The target was a glyoxalase-like domain-containing protein from Actinomycetota.

Target sequence: MGFQVTIDVADPHAQARFWAAALGYDIEDHSNAIREILDQGFVSEDDVVDIDGRLHWRVAAAIRHPDDTDRNPLDDPAPRRLLFWQVSEAKRSKNRIHLDLNVGPDRLDDEVARLTALGATELYRVDEPHSNHVTLADPEGNEFCIQ

Starting minibinder sequence: MLRVRVRAPNRGRHMIAKIKFRDEVISVDAEDAEEEDGETVFEADFDLSEDDDEDDEPKVVILNGAAVFLPDRIEVV

The predicted pose of the binder on its target:
């Protein structure tokens, strides 16, 4: 049994850009398949967007680990993949699930600076003998930790 | 009435089948589909405005997140 992570978002392409840069993942490029589906009449121009000369779905984006990009994500039972779905409902409370990014204790300050430059917000820090981590929010307020 | 039944491997409840017959496309979310023997079964009905050519066949693509795939089986019921 495997799994992937889906994150409900307001802006799937902005979220994919942030998390791809944060994790060192690649944004999935489905432009050729989308063009074929559009040309065959399965979807309309309202379903797609052009980003830097490539077609993407308007309401969805995904990112994958660069070592996995040679495989079709539908054929991988346990892909290292984040899927961003557009939803109209705004976040109203703390998330009940969050990611913990393992960056190493010597890297915490540098990673906080990097992630905040990408658009994250530092929320708080814990520096104790048994726990040294920083909690941040992504650009849409989704909490995550680095450790 | 033309009923099209589409079977695909169950890849979760986030699949959307785009079922096309002639100039019409019907979208069926996996939440409105049935599950049988590890497959997701999508159904769509199309109105026949005239006797269609026997060579007219439905076409299907399935979206799962940003990715696209083809179903295992398409049946006209």
């Amino acid at each position: 049994m495997g799994f992937q992570v889906t994150i409900d978002v307001a802006d799937p392409h902005a979220q994919a850009r942030f998390w791809a840069a944060a994790l060192g993942y690649d944004i999935e490029d489905h432009s050729n398949a989308i063009r074929e589906i559009l040309d065959q009449g399965f979807v309309s121009e309202d379903d797609v967007v052009d980003i830097d000369g490539r077609l993407h779905w308007r309401v969805a984006a995904a990112i994958r680990h660069p070592d996995d990009t040679d495989r079709n994500p539908l054929d991988d039972p346990a892909p290292r993949r984040l899927l961003f779905w557009q939803v109209s409902e705004a976040k109203r409370s703390k998330n009940r699930i969050h990611l913990d990014l393992n960056v190493g204790p010597d890297r915490l300050d540098d990673e906080v600076a990097r992630l905040t430059a990408l658009g994250a917000t530092e929320l708080y820090r814990v520096d104790e003998p048994h726990s040294n981590h920083v909690t941040l929010a992504d650009p849409e307020g989704n909490e995550f930790c680095i450790q | 009435m033309l009923r099209v039944r589409v079977r695909a491997p169950n890849r979760g409840r986030h699949m959307i089948a785009k079922i096309k017959f002639r100039d019409e496309v019907i979208s069926v979310d996996a939440e409105d589909a049935e599950e049988e023997d590890g497959e997701t079964v999508f159904e769509a009905d199309f109105d026949l405005s005239e006797d269609d050519d026997e060579d007219d066949e439905p076409k299907v693509v399935i979206l799962n997140g940003a990715a696209v795939f083809l179903p295992d089986r398409i049946e006209v019921v």

All structures and binding outcomes described here came from computation, not from experiment.

## Variant 1

With A to P at position 66 and V to A at position 68, the binder looked better than the starting design in the prediction. In a binder loop, P66 kept the backbone hydrogen bond that A66 had made to target W57 and added packing against target H30, A60, A61, A62 and L83. The shortened strand residue at position 68 only grazed target I37, and binder R11 lost a hydrogen bond to the backbone of target L74. Proline may have filled a hollow while stiffening the loop, although the two substitutions were not tested separately. This variant became the running best.

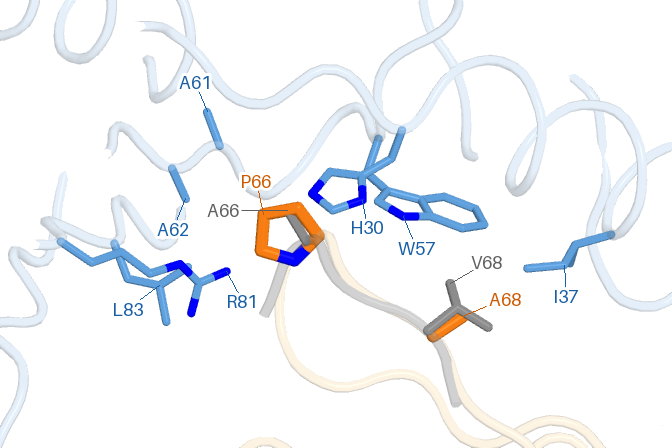
A to P at position 66 and V to A at position 68 near target H30, I37, W57 and L83, with old side chains in gray, new ones in orange and target residues in blue. Only one of the repeated predictions is pictured each time, with dashes for its possible hydrogen bonds; the text counts only contacts that most of the models share.

## Variant 2

The variant with R to K at position 11 and L to W at position 63 was predicted to bind far less strongly than the running best. It could not be placed reliably on the target. In the running best, loop residue R11 lay against target L74 and formed a salt bridge with D75, while strand residue L63 rested on target W57. Lysine preserved the charge, so crowding by the bulky tryptophan was a plausible but unproven cause.

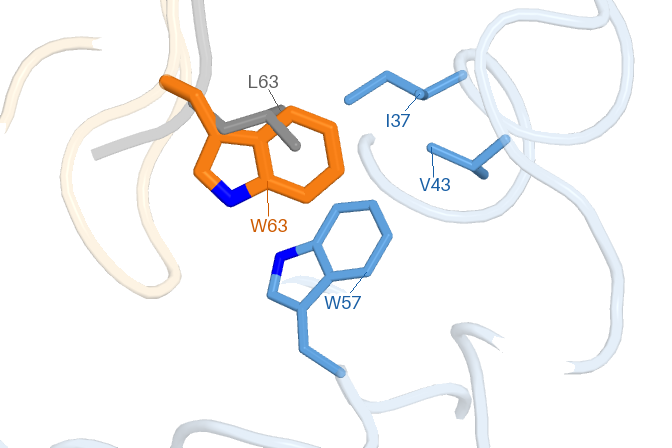
L to W at position 63, with target I37, V43 and W57.

## Variant 3

Substituting K to A at position 59 and P to W at position 66 made predicted binding much worse. On its strand, A59 still touched target F42. W66 kept the hydrogen bond to target W57 and contact with H30, but left A60, A61, A62 and L83 for E28, R71, N72 and P73, suggesting that it was too large for the proline site. Binder N64 and A67 lost target L74, and V61 lost I37. Gains elsewhere, including a salt bridge from binder K18 to target D47, evidently did not compensate.

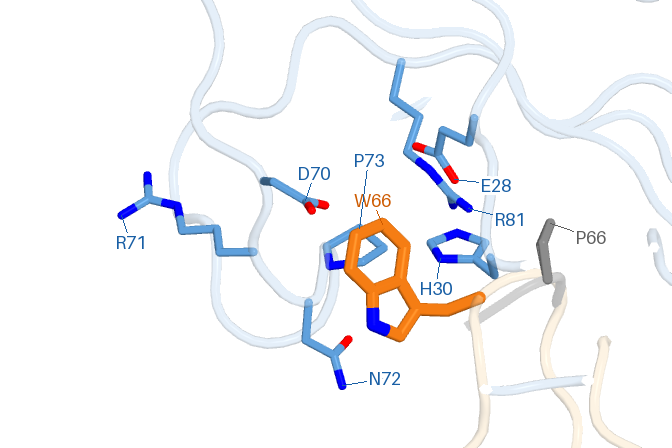
P to W at position 66, with target E28, H30, R71, N72 and P73.

## Variant 4

Together, K to R at position 18 and K to E at position 20 greatly weakened modelled binding. No dependable bound arrangement emerged. Both strand lysines had lain against target F42, and K20 had also hydrogen-bonded to the backbone of Q40. Glutamate is shorter and cannot normally donate such a bond, and its charge may have suited this acidic target poorly. A contribution from R18 could not be excluded.

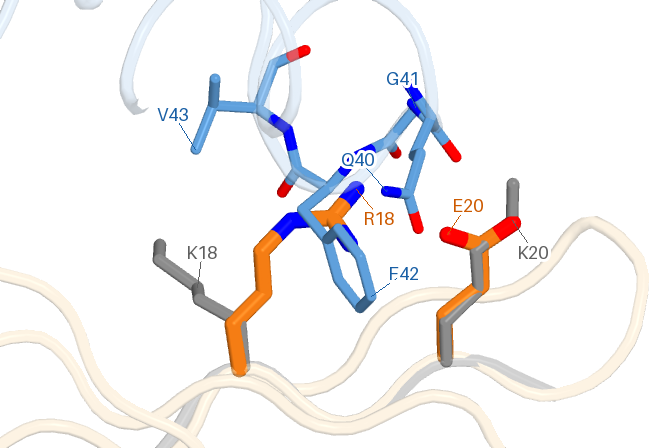
K to R at position 18 and K to E at position 20, laid onto the earlier design's pose beside target Q40, G41, F42 and V43.

## Variant 5

The variant with P to L at position 66 looked like a worse binder than the running best in the model. L66 contacted target H30, W57 and A60 to A62, but lacked the backbone hydrogen bond to W57 and the packing on L83. Binder V61 also lost target I37, and A67 lost L74. Because leucine is also nonpolar, the result suggested that proline's compact shape or backbone restraint mattered.

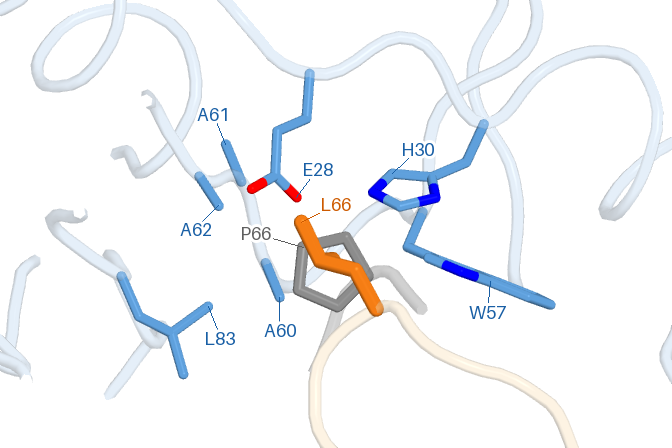
P to L at position 66, with target H30, W57, A60, A62 and L83.

## Variant 6

With G to L at position 65, the binder was predicted to bind more strongly than the running best. The loop glycine had only skirted target W57, A60, L83 and W85, whereas leucine packed against W57, A60 and W85. Neighbouring P66 gave up its contact with A60. Covering the aromatic surfaces with a nonpolar side chain probably accounted for the gain, and the substitution was carried forward.

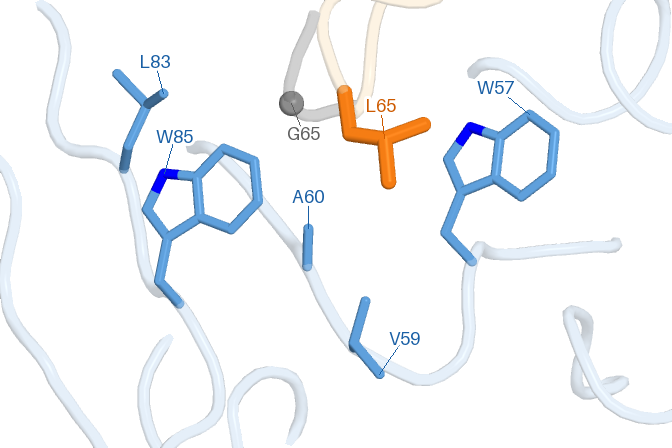
G to L at position 65, with target W57, A60, L83 and W85.

## Variant 7

When R to W at position 11 was combined with V to A at position 61, expected binding became far worse. The model found no convincing complex. Tryptophan could not reproduce the salt bridge from R11 to target D75, and alanine removed much of a strand side chain that had packed against target I37 and F42. Either loss could have contributed.

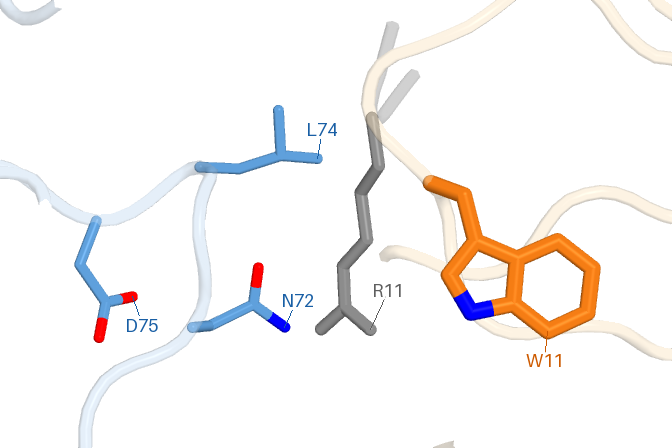
R to W at position 11, with target N72, L74 and D75.

## Variant 8

The substitutions K to R at position 18 and L to H at position 63 sharply reduced predicted binding. The binder's placement was too uncertain to assign new contacts. K18 had rested on target F42 and L63 on W57, and the more polar replacements may have fitted these aromatic surfaces poorly. R18 was shared with variant 4, but was never tested alone.

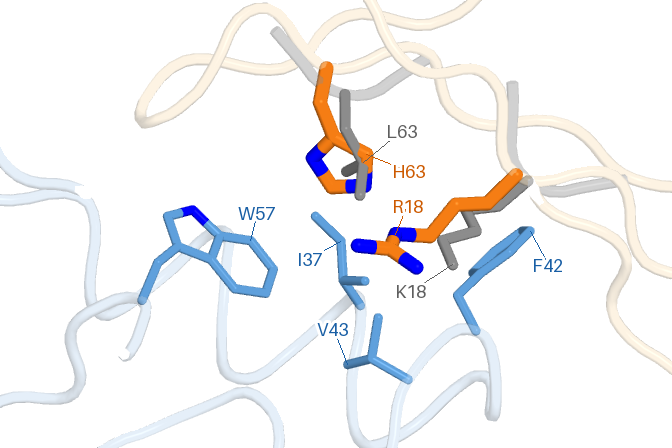
L to H at position 63 and K to R at position 18, with target I37, F42, V43 and W57.

## Variant 9

The variant with N to W at position 64 and P to L at position 66 looked far worse than the running best in the calculation. Strand residue W64 contacted target L74, as asparagine had. L66 packed broadly and this time retained the hydrogen bond to target W57. However, binder L65 lost W57 and A60 while gaining a backbone hydrogen bond to target R81, and R11 lost its salt bridge. As in variant 5, replacing the proline may have unsettled neighbouring residues, though W64 could also have done so.

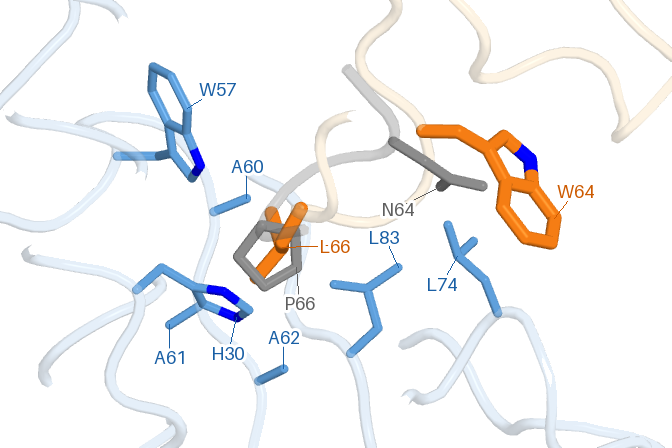
P to L at position 66 and N to W at position 64, with target H30, W57, A60, L74 and L83.

## Variant 10

Binding was predicted to be stronger than that of the running best after H to R at position 14 and A to D at position 67. Loop residue R14 lay against target W85, as histidine had. Strand residue D67 kept contact with target L74 and formed a salt bridge with R81, despite approaching the like-charged E28. Binder P66 gained a backbone hydrogen bond to target H30 but lost A61, while N64 lost L74 and L65 lost A60. The new polar interactions offered a likely explanation, although neither substitution could be credited alone. Both were carried forward.

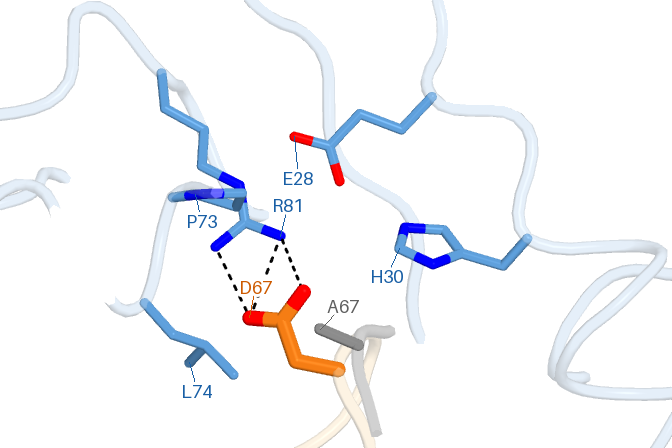
A to D at position 67, with target E28, H30, L74 and R81.

## Variant 11

Introducing R to W at position 11 and L to Q at position 63 left modelled binding much worse. W11 packed against target L74, which was all that R11 did in the running best by this stage. Q63 only brushed target I37, V43 and W57, in place of leucine's packing on W57. Losing that nonpolar contact may have outweighed gains at binder K18, N64 and P66, but W11 remained a possible contributor.

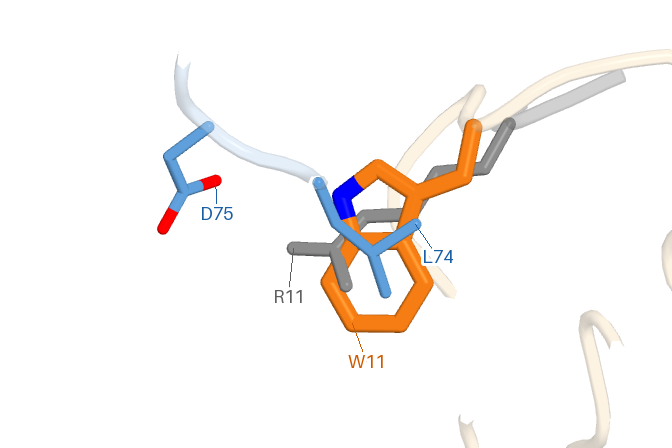
R to W at position 11, with target L74 and D75.

## Variant 12

On its own, V to N at position 61 weakened predicted binding. N61 still touched target I37 and F42, but binder L63 lost contact with W57. A polar amide probably suited this hydrophobic patch less well than valine, whose branched side chain also favors a strand.

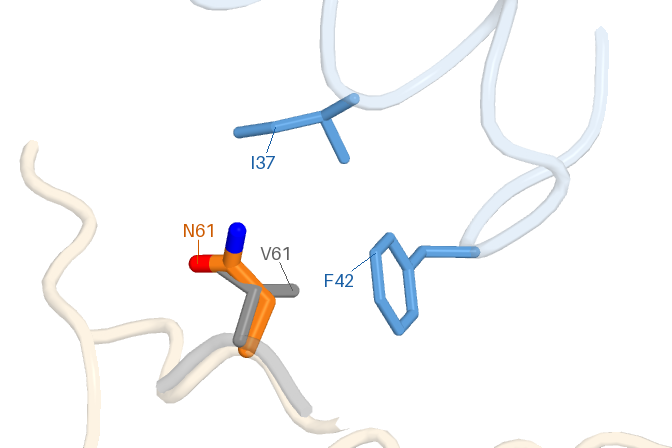
V to N at position 61, with target I37 and F42.

## Variant 13

The variant with R to M at position 11 looked neither better nor worse than the running best in the prediction. Methionine lay against target L74 just as arginine had, suggesting that the positive charge was dispensable in this design. R11 was retained.

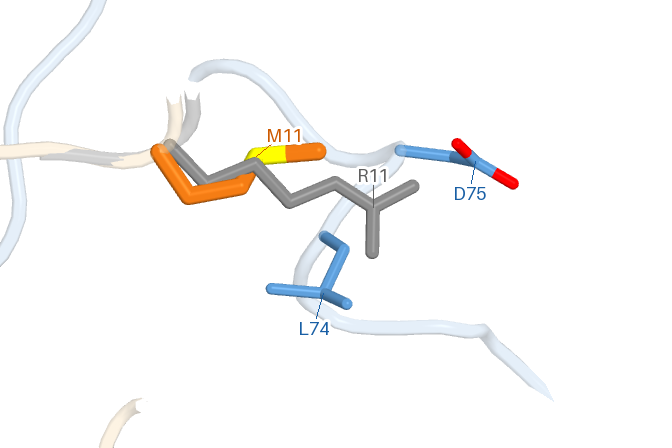
R to M at position 11, with target L74 and D75.

## Variant 14

With R to A at position 11 and L to M at position 65, the binder was computed to bind about as strongly as the running best. A11 scarcely reached target L74. M65 preserved the packing on target W57 and W85 and added V59, while binder D67 shifted from target L74 to P73. Methionine appeared to be an adequate stand-in for leucine, although opposing effects could have cancelled. Neither substitution was kept.

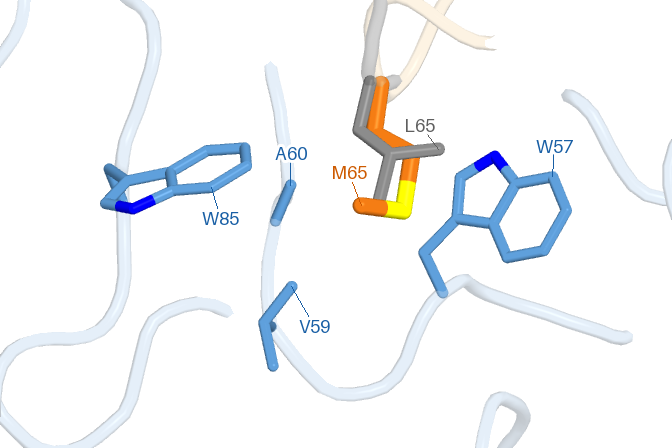
L to M at position 65, with target W57, V59 and W85.

## Variant 15

Making V to Y at position 25 and D to I at position 67 caused a large fall in predicted binding. Strand residue Y25 packed against target G41 and F42, which valine had only grazed. I67 contacted target P73 and L74 and removed the like-charge pairing with E28, but gave up the salt bridge to R81. Binder P66 lost its hydrogen bond to H30 and its packing on L83, although it gained A62 and N64 regained L74. Added nonpolar contact apparently could not replace the polar interactions, though the effect of Y25 was unresolved.

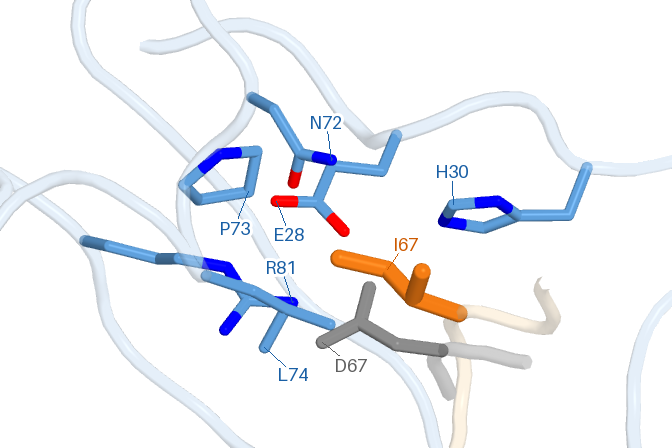
D to I at position 67, with target E28, H30, P73, L74 and R81.

## Variant 16

The pair L to M at position 63 and L to A at position 65 lowered expected binding. M63 kept target W57 and also reached I37, and A65 still touched W57 and W85, so the contacts alone did not explain the decline. Alanine may simply have covered less of the tryptophans than leucine did.

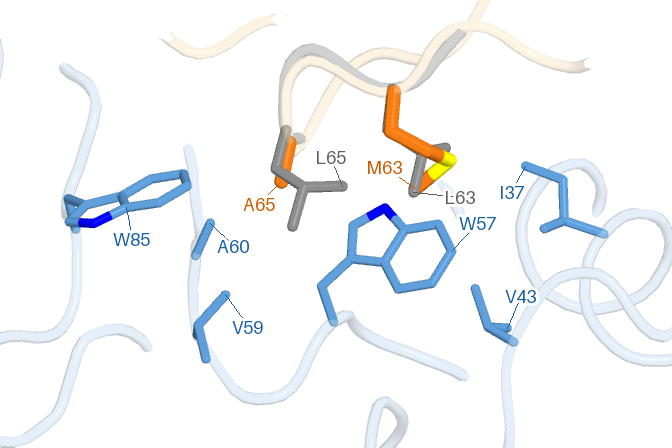
L to A at position 65 and L to M at position 63, with target I37, W57 and W85.

## Variant 17

The variant with K to F at position 59 and V to M at position 60 looked much worse than the running best in the model. F59 packed on target F42 as lysine had, and M60, like valine, lay only marginally against it. Binder F69 lost target L74. These modest changes did not account for so large a drop.

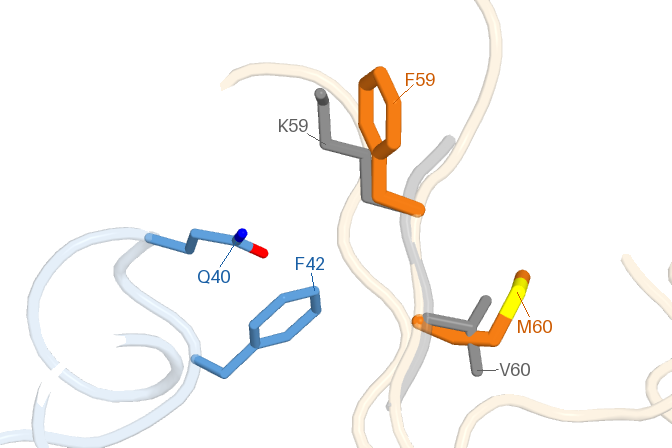
K to F at position 59 and V to M at position 60, with target Q40 and F42.

## Final design

Variant 10 was the best overall, with a confidently modelled interface and far better predicted binding than the starting design. It carried H to R at position 14, G to L at position 65, A to P at position 66, A to D at position 67 and V to A at position 68.

Final sequence: MLRVRVRAPNRGRRMIAKIKFRDEVISVDAEDAEEEDGETVFEADFDLSEDDDEDDEPKVVILNLPDAFLPDRIEVV

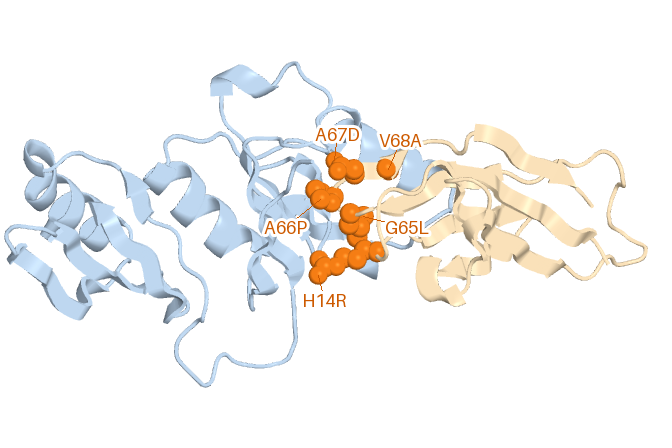
The whole final complex, with the target in pale blue, the binder in pale orange and side chains that differ from the start as orange spheres.

## What the predictions favored

The predictions favored nonpolar side chains of moderate size on the target's hydrophobic surfaces: binder V61 on I37 and F42, L63 on W57, and L65, or possibly methionine, on W57 and W85. They preferred proline at position 66, packed against target H30 and L83 with backbone hydrogen bonds to H30 and W57. Aspartate at position 67, paired with target R81, was favored with less certainty because it was never tested alone. Binder K18, K20 and K59 lay against target F42, with K20 also hydrogen-bonding to Q40, while R14 rested on W85 and F69 on L74. Position 11 tolerated methionine and, in one combination, alanine.

The clearest choices to avoid were asparagine at position 61, glycine at position 65 and leucine at position 66, each disfavored in a single-substitution comparison. Every variant that replaced L63 or an interface lysine, or introduced tryptophan, also had weaker predicted binding, but each carried another substitution, so those cautions were less firm.